Client: The target is a bacterial DUF3630 family protein.

Target sequence: MIRFSNPKKEKTASETESLELTEAGSWLSFPPFAEKYVKQIGAKIKRKIEAPYMHLWEIEYEGAVLNFVYDDFPNGISIEPKDKSGQDAVEKLYKLALSQSDPNGL

Starting binder: MRDLKVNLGENKEESKEVIRQIIKDAENGKSLTQAYQIASKAGKGEVYLRIMEEANKDKEFREALEEYKDESGSSRDAIIEALKELL

Modelled complex:
């Protein structure tokens, strides 16, 4: 089971909040990590976009399509709503990540 | 001065406009994935992807990125400065 040490919410410019999962990880490690985490939370992968310095996976979680993101600048892994309609799903994922948090996590 | 060899494609002005927008987005606190999404909504997603692929192939660009990161201590500032070299 994947666990995070300090999952947190971050406000975006569009009046939504993203879920910051971890600052650990790399471009190479993101795909196998993301496959495992998507399965763990019961989400489905809709589309994968990758480029140097980034991954952007569209996932569906409880009927909402969200962005599961790796960025190299700054290095981090997050889950973002596409708009306000995804905010409740992100909030549920935040609470799930907190309930599973572990000081020895990612 | 660096001798960058990044291929901006046949429409160099379109590529430079996309680069300027990436820089502006990063200066406004956007991540690279957010900048990609903005470019995609403007119909420039493929241009974004090609620019970043070509930049990553160029050894001088990768070295510039590392040098700016060491100088500033900021990955955001580093990518901004490295991208400016393509203009």
């Amino acid at each position: 089971m994947i666990r995070f040490s300090n999952p947190k919410k971050e406000k975006t410019a569009s009046e939504t909040e993203s879920l910051e999962l971890t600052e650990a990880g790399s471009w190479l490690s993101f795909p196998p990590f993301a496959e495992k985490y998507v399965k763990q939370i019961g989400a489905k992968i809709k589309r994968k976009i990758e480029a140097p310095y980034m991954h952007l996976w569209e996932i569906e979680y409880e009927g909402a399509v969200l962005n599961f993101v790796y960025d190299d600048f700054p290095n981090g892994i997050s889950i973002e709503p596409k708009d306000k309609s995804g905010q409740d799903a992100v909030e549920k994922l935040y609470k799930l990540a907190l309930s599973q948090s572990d000081p020895n996590g990612l | 001065m660096r001798d960058l060899k990044v291929n901006l494609g046949e429409n160099k002005e379109e590529s430079k406009e996309v680069i300027r927008q990436i820089i502006k987005d990063a200066e406004n606190g956007k991540s690279l994935t957010q900048a990609y999404q903005i470019a995609s909504k403007a119909g420039k997603g493929e241009v974004y992807l090609r620019i970043m692929e070509e930049a990553n192939k160029d050894k001088e660009f990768r070295e510039a990125l590392e040098e700016y990161k060491d100088e500033s201590g900021s990955s955001r500032d580093a990518i901004i400065e490295a991208l400016k070299e393509l203009l």

Consultant: Every structure and change in binding discussed here is predicted, not measured.

Client: The first trial is E53->L + R76->A, in binder helices 3 and 5, where the old residues graze target P52 and P74 respectively. True or false: this would cost binding.

Consultant: False; a large gain is predicted, and this becomes the working design. Binder L53 brushes target I49 and E50, while A76 rests against target F73. Replacing two charged side chains with nonpolar ones may suit these partly hydrophobic surfaces, though neither substitution can be credited alone.

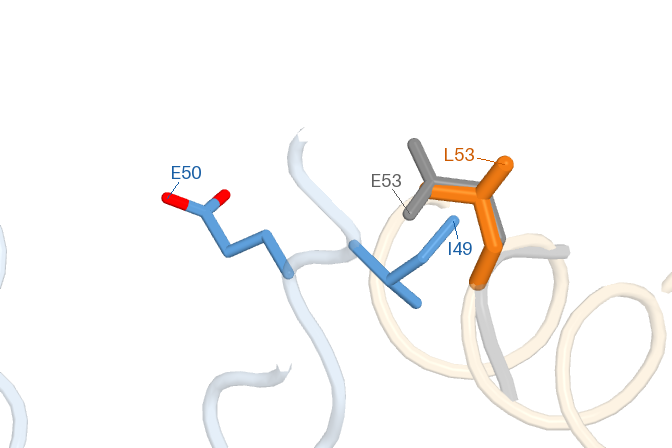
E53->L near target I49 and E50, with the old binder overlaid on the new pose, the old side chain gray, the new orange and target residues blue. Only one of the repeated predictions is pictured each time, with dashes for its possible hydrogen bonds; the discussion ignores those that don't recur across predictions.

Client: In binder helix 5, A76 touches target F73, and I79 meets target P52, Y53 and F73. Is complex formation favoured or disfavoured by A76->I + I79->K?

Consultant: Strongly disfavoured in the prediction, with no reliable pose to inspect. Lysine may put an unpaired charge among three target rings.

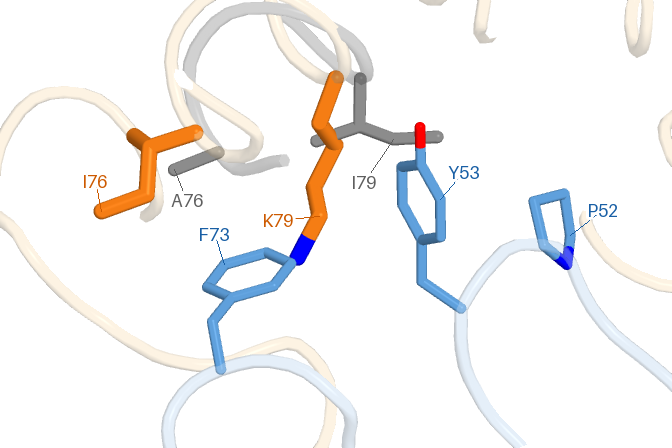
A76->I + I79->K overlaid on the earlier pose, with target P52, Y53 and F73.

Client: Binder T33, in helix 2, touches target V69 and hydrogen-bonds to target D71; binder A76 meets target F73. Should T33->N + A76->K keep, gain or lose binding?

Consultant: It is expected to gain, and both substitutions enter the working design. N33 keeps the backbone bond to target D71 and the V69 contact, moves its side-chain bond to target E80, and reaches target M54. K76 still lies against F73. The amide may fit this acidic spot better, but the lysine could also contribute.

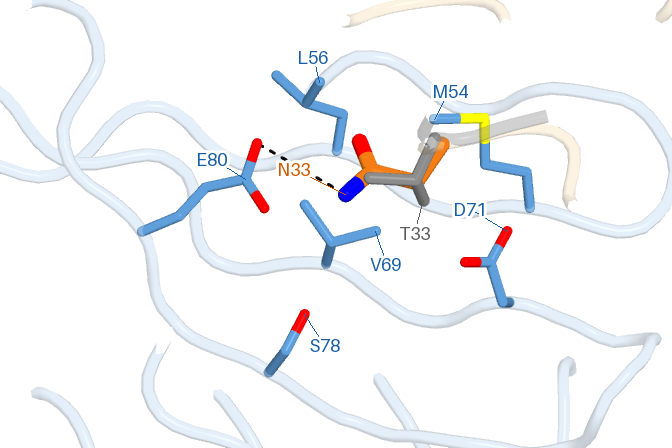
T33->N with target M54, V69, D71 and E80.

Client: Binder M52, in helix 3, touches target P52. Binder S75, in helix 5, lies against target Y53 and F73 and hydrogen-bonds to D72. True or false: M52->H + S75->Y would cost binding.

Consultant: True; the predicted loss is large, and the pose is uncertain. Tyrosine may be too bulky for the serine's place, and histidine too polar to replace methionine.

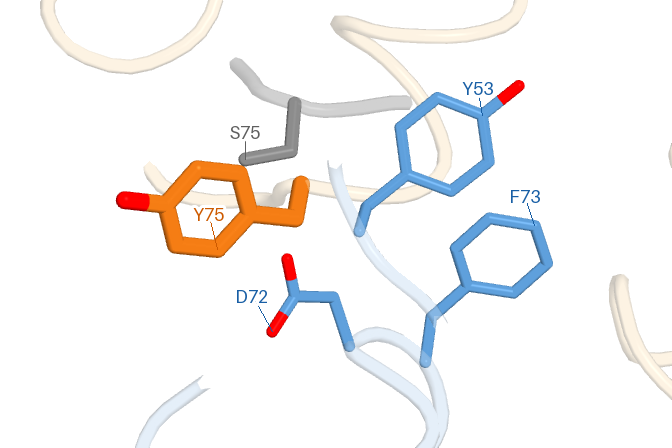
S75->Y with target Y53, D72 and F73.

Client: In binder helix 2, N33 contacts target M54, V69, D71 and E80, while S40 has no steady partner. Does N33->S + S40->R favour or disfavour the complex?

Consultant: It is predicted to disfavour it strongly. S33 bonds to target D71 but gives up M54, V69 and E80, while R40 reaches target K82. Serine may be too short, and arginine beside lysine may add repulsion.

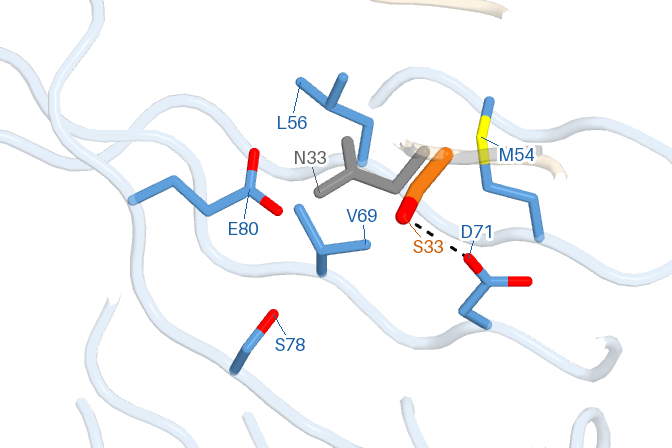
N33->S with target M54, V69, D71 and E80.

Client: N33->E + K69->T replaces that same binder asparagine and a helix 4 lysine that skims target Y53. Is binding expected to hold, rise or fall?

Consultant: It is expected to fall sharply. No dependable pose emerges, but glutamate would plausibly be repelled by target D71 and E80.

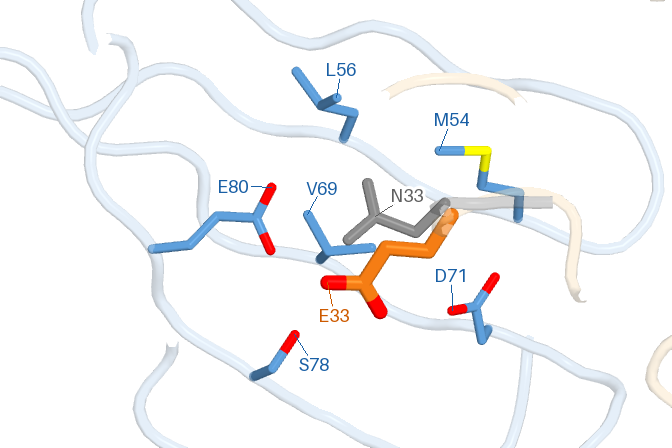
N33->E overlaid on the earlier pose, with target V69, D71 and E80.

Client: Binder F61, in helix 4, rests on target P52, and binder K76 on target F73. True or false: F61->L + K76->E would weaken binding.

Consultant: True, with a large predicted loss and no trustworthy pose. Aromatic rings pair well with proline, so leucine may be a poorer partner; the charge reversal could also hurt near the target's aspartates.

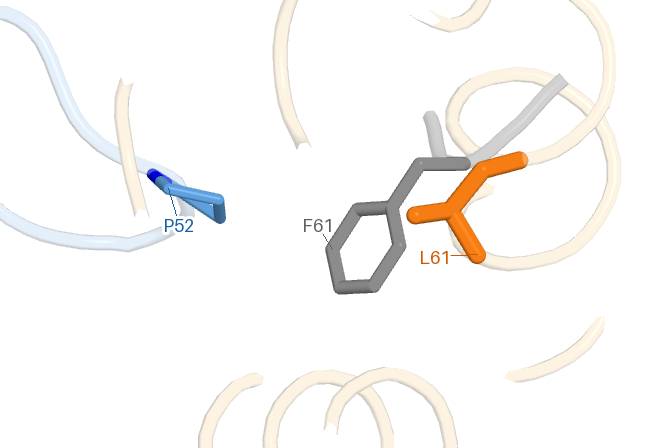
F61->L overlaid on the earlier pose, with target P52.

Client: Binder L32, in helix 2, nestles against target Y53, M54 and F73. Binder E46, in helix 3, forms a salt bridge with target R47, though close to target E58. Is association favoured by L32->Y + E46->G?

Consultant: It is computed to be heavily disfavoured. Y32 keeps the leucine's partners, but G46 has none, and binder S75 leaves target F73. The lost salt bridge, a helix loosened by glycine, or tyrosine's bulk could be responsible.

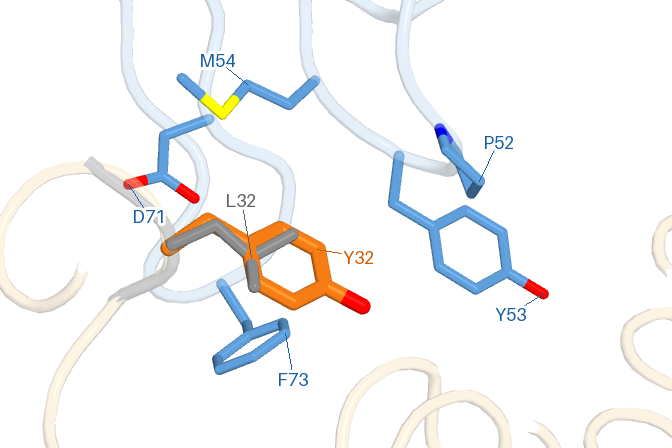
L32->Y with target Y53, M54, D71 and F73.

Client: Binder N56, in helix 3, hydrogen-bonds to target E50 and touches A51 and P52. Binder A78, in helix 5, grazes target Y53. Should N56->Q + A78->I keep, gain or lose binding?

Consultant: A large loss is expected. The pose shifts, Q56 retains only target P52, and I78 skims target F73. The longer amide may miss its hydrogen bond, or isoleucine may nudge the binder out of place.

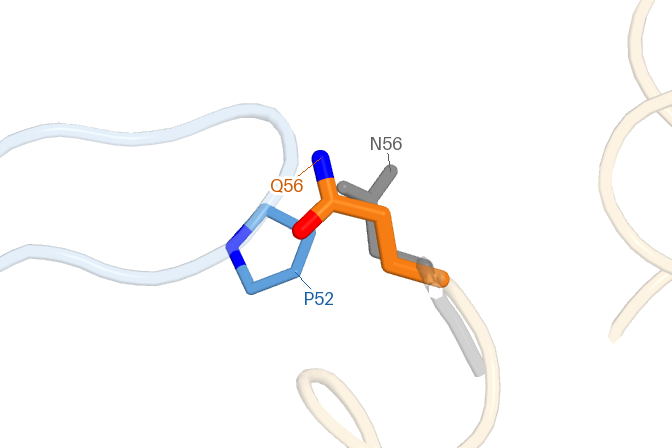
N56->Q beside target P52, with the old binder overlaid on the new pose.

Client: Binder Q37, in helix 2, touches target T12 and hydrogen-bonds to target E80 and the A13 backbone. Binder L32 meets target Y53, M54 and F73. True or false: L32->A + Q37->V would cost binding.

Consultant: True; predicted binding drops steeply. A32 loses both aromatic partners, and V37 only brushes target S14 and E80. Alanine probably leaves a gap, and valine's side chain cannot hydrogen-bond.

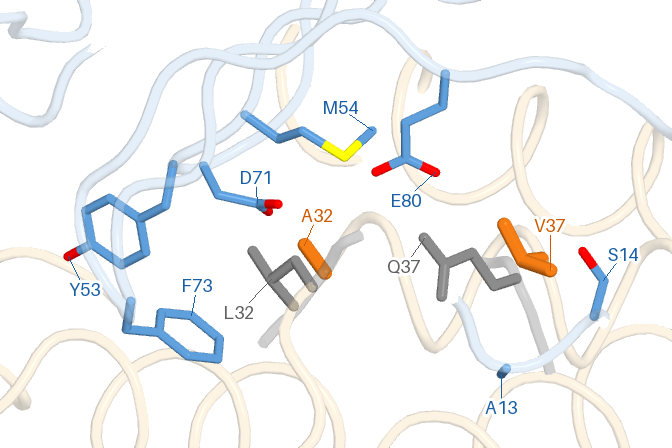
L32->A + Q37->V with target A13, S14, Y53, M54, F73 and E80.

Client: Binder N33 bonds to target D71 and E80, and binder N56 to target E50. Is complex formation favoured or disfavoured by N33->A + N56->I?

Consultant: Disfavoured in the prediction, though less severely than in the previous trial. A33 keeps only its backbone bond to D71, while I56 lies against target W27, A51 and P52. That nonpolar contact may partly offset the missing hydrogen bonds.

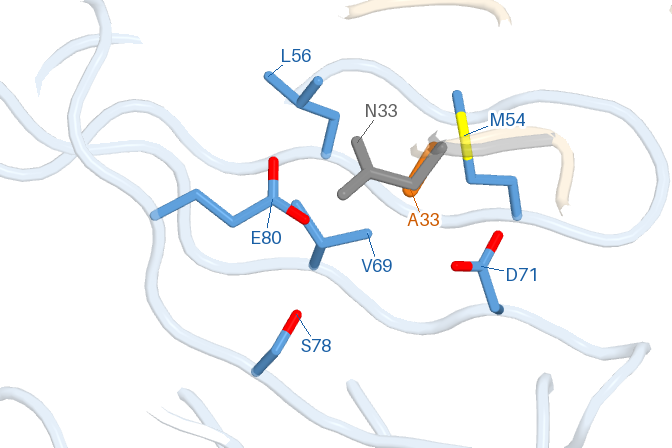
N33->A with target M54, V69, D71 and E80.

Client: Binder E46 pairs with target R47, and binder K76 touches target F73. Would E46->N + K76->N keep, gain or lose binding?

Consultant: It is expected to lose a great deal. N76 still meets F73, but N46 has no stable contact, and binder I79 parts from target P52. Losing the salt bridge is a plausible cause, although this trial does not isolate it.

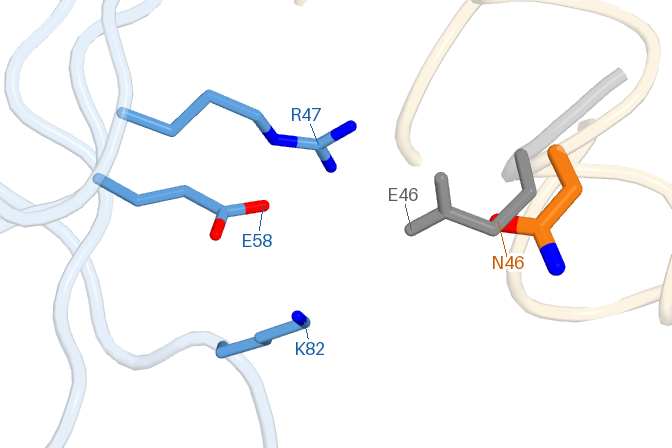
E46->N with target R47, E58 and K82.

Client: Binder N33 contacts target M54, V69, D71 and E80, while binder L53 grazes target I49 and E50. True or false: N33->R + L53->Y would cost binding.

Consultant: False; predicted binding is about the same, and the working design stays unchanged. R33 forms salt bridges with target E20 and E80, bonds to target S78 and keeps the backbone bond to D71. Binder Y53 settles against target I49. These gains may be offset by losses, including binder N56's bond to target E50.

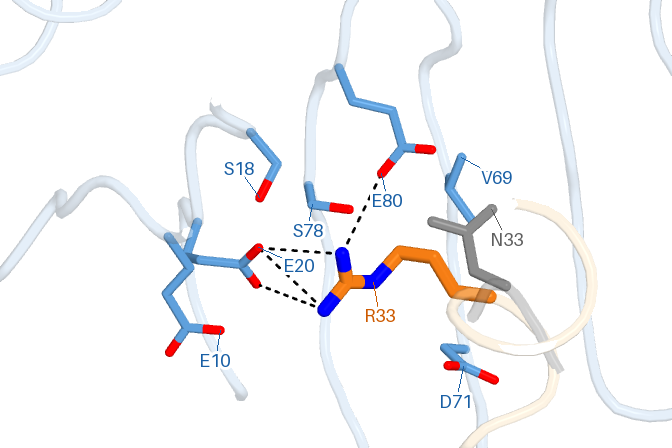
N33->R with target E20, V69, D71, S78 and E80.

Client: E46->Y + N56->M replaces the binder's partners for target R47 and E50. Does that favour or disfavour the complex?

Consultant: The prediction strongly disfavours it and leaves the pose unresolved. Removing both a salt bridge and a hydrogen bond may deprive helix 3 of its polar anchors.

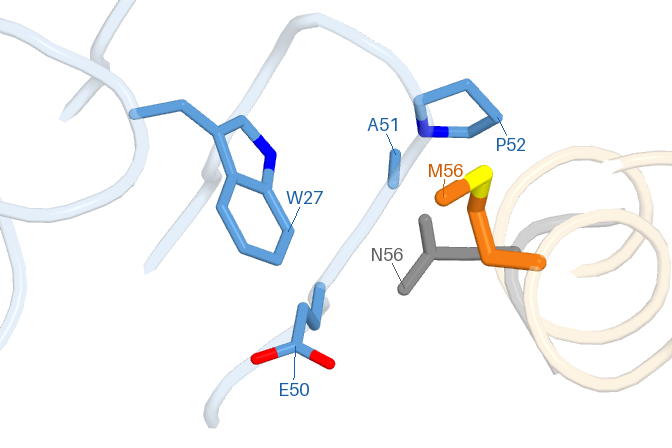
N56->M overlaid on the earlier pose, with target W27, E50, A51 and P52.

Client: Binder Q37 contacts target T12, A13 and E80, and binder K76 meets target F73. Is Q37->V + K76->D expected to keep, gain or lose binding?

Consultant: A large loss is expected, with no credible pose. Valine would forfeit glutamine's hydrogen bonds, and aspartate lacks lysine's long carbon chain for lying against a ring. Either could matter.

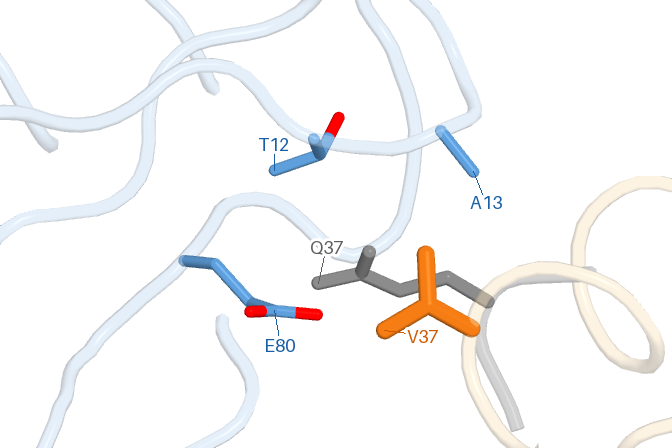
Q37->V overlaid on the earlier pose, with target T12, A13 and E80.

Client: Binder L49, in helix 3, touches target I49, and binder I79 meets target P52, Y53 and F73. True or false: L49->V + I79->A would weaken binding.

Consultant: True; the computed loss is large. The binder cannot be placed reliably, but shortening both side chains probably leaves hydrophobic space unfilled.

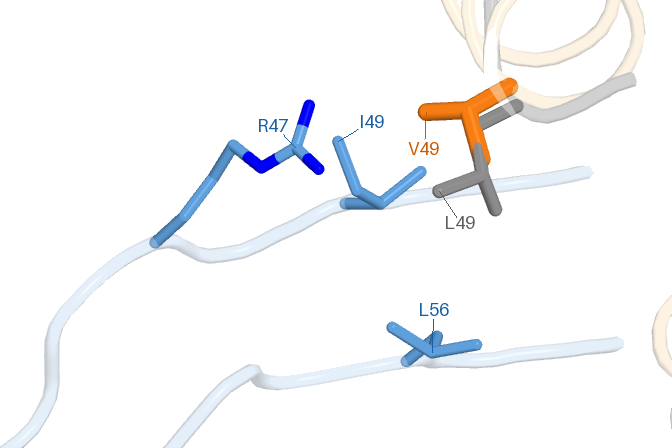
L49->V overlaid on the earlier pose, with target R47, I49 and L56.

Client: Binder K41, in helix 2, hydrogen-bonds to the backbone of target A13, while binder K69 skims target Y53. Is association favoured or disfavoured by K41->W + K69->V?

Consultant: Strongly disfavoured, by prediction. W41 trades that bond for contact with target S14, V69 still grazes target Y53, and binder S75 loses target F73. These modest changes do not clearly explain so large a drop.

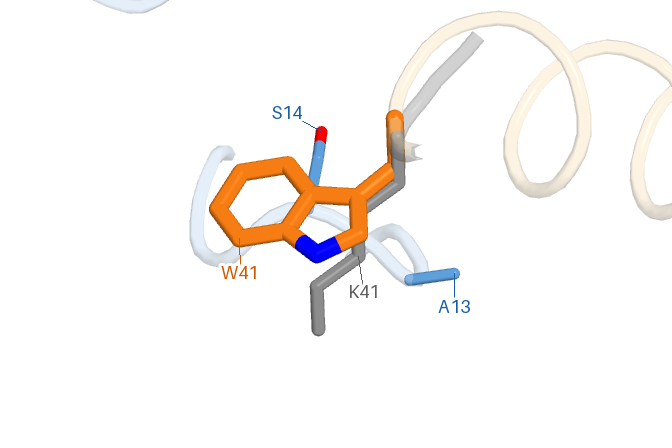
K41->W with target A13 and S14.

Client: Which design is best overall?

Consultant: The working design from the third trial, carrying T33->N + E53->L + R76->K relative to the start. It is predicted to bind far better than the starting binder, and its interface is modelled with confidence.

Final sequence: MRDLKVNLGENKEESKEVIRQIIKDAENGKSLNQAYQIASKAGKGEVYLRIMLEANKDKEFREALEEYKDESGSSKDAIIEALKELL

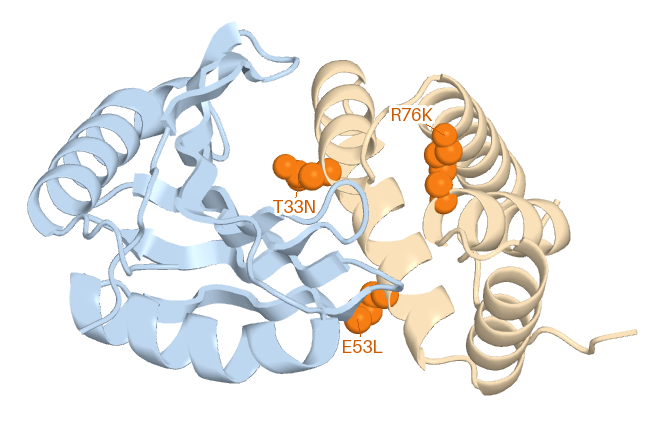
The whole final complex, with the target pale blue, the binder pale orange and side chains that differ from the start as orange spheres.

Client: What does this target want from a binder?

Consultant: Substitutions came in pairs, so preferences at single positions are inferences. The predictions favour hydrophobic cover for target P52, Y53, M54 and F73, supplied by binder L32, M52, F61, L65 and I79, with a small S75 and the long K76 alongside. Binder L49 extends that cover to target I49.

Around this patch, they favour matched polar partners: asparagine or arginine at binder position 33, reaching target E80 while its backbone bonds to target D71; binder Q37 and K41 for the target A13 backbone; binder E46 for target R47; and binder N56 for target E50.

They argue against shrinking the hydrophobic residues, putting charge at binder position 79 or bulk at 75, removing those polar partners, and placing acidic side chains at 33 or 76.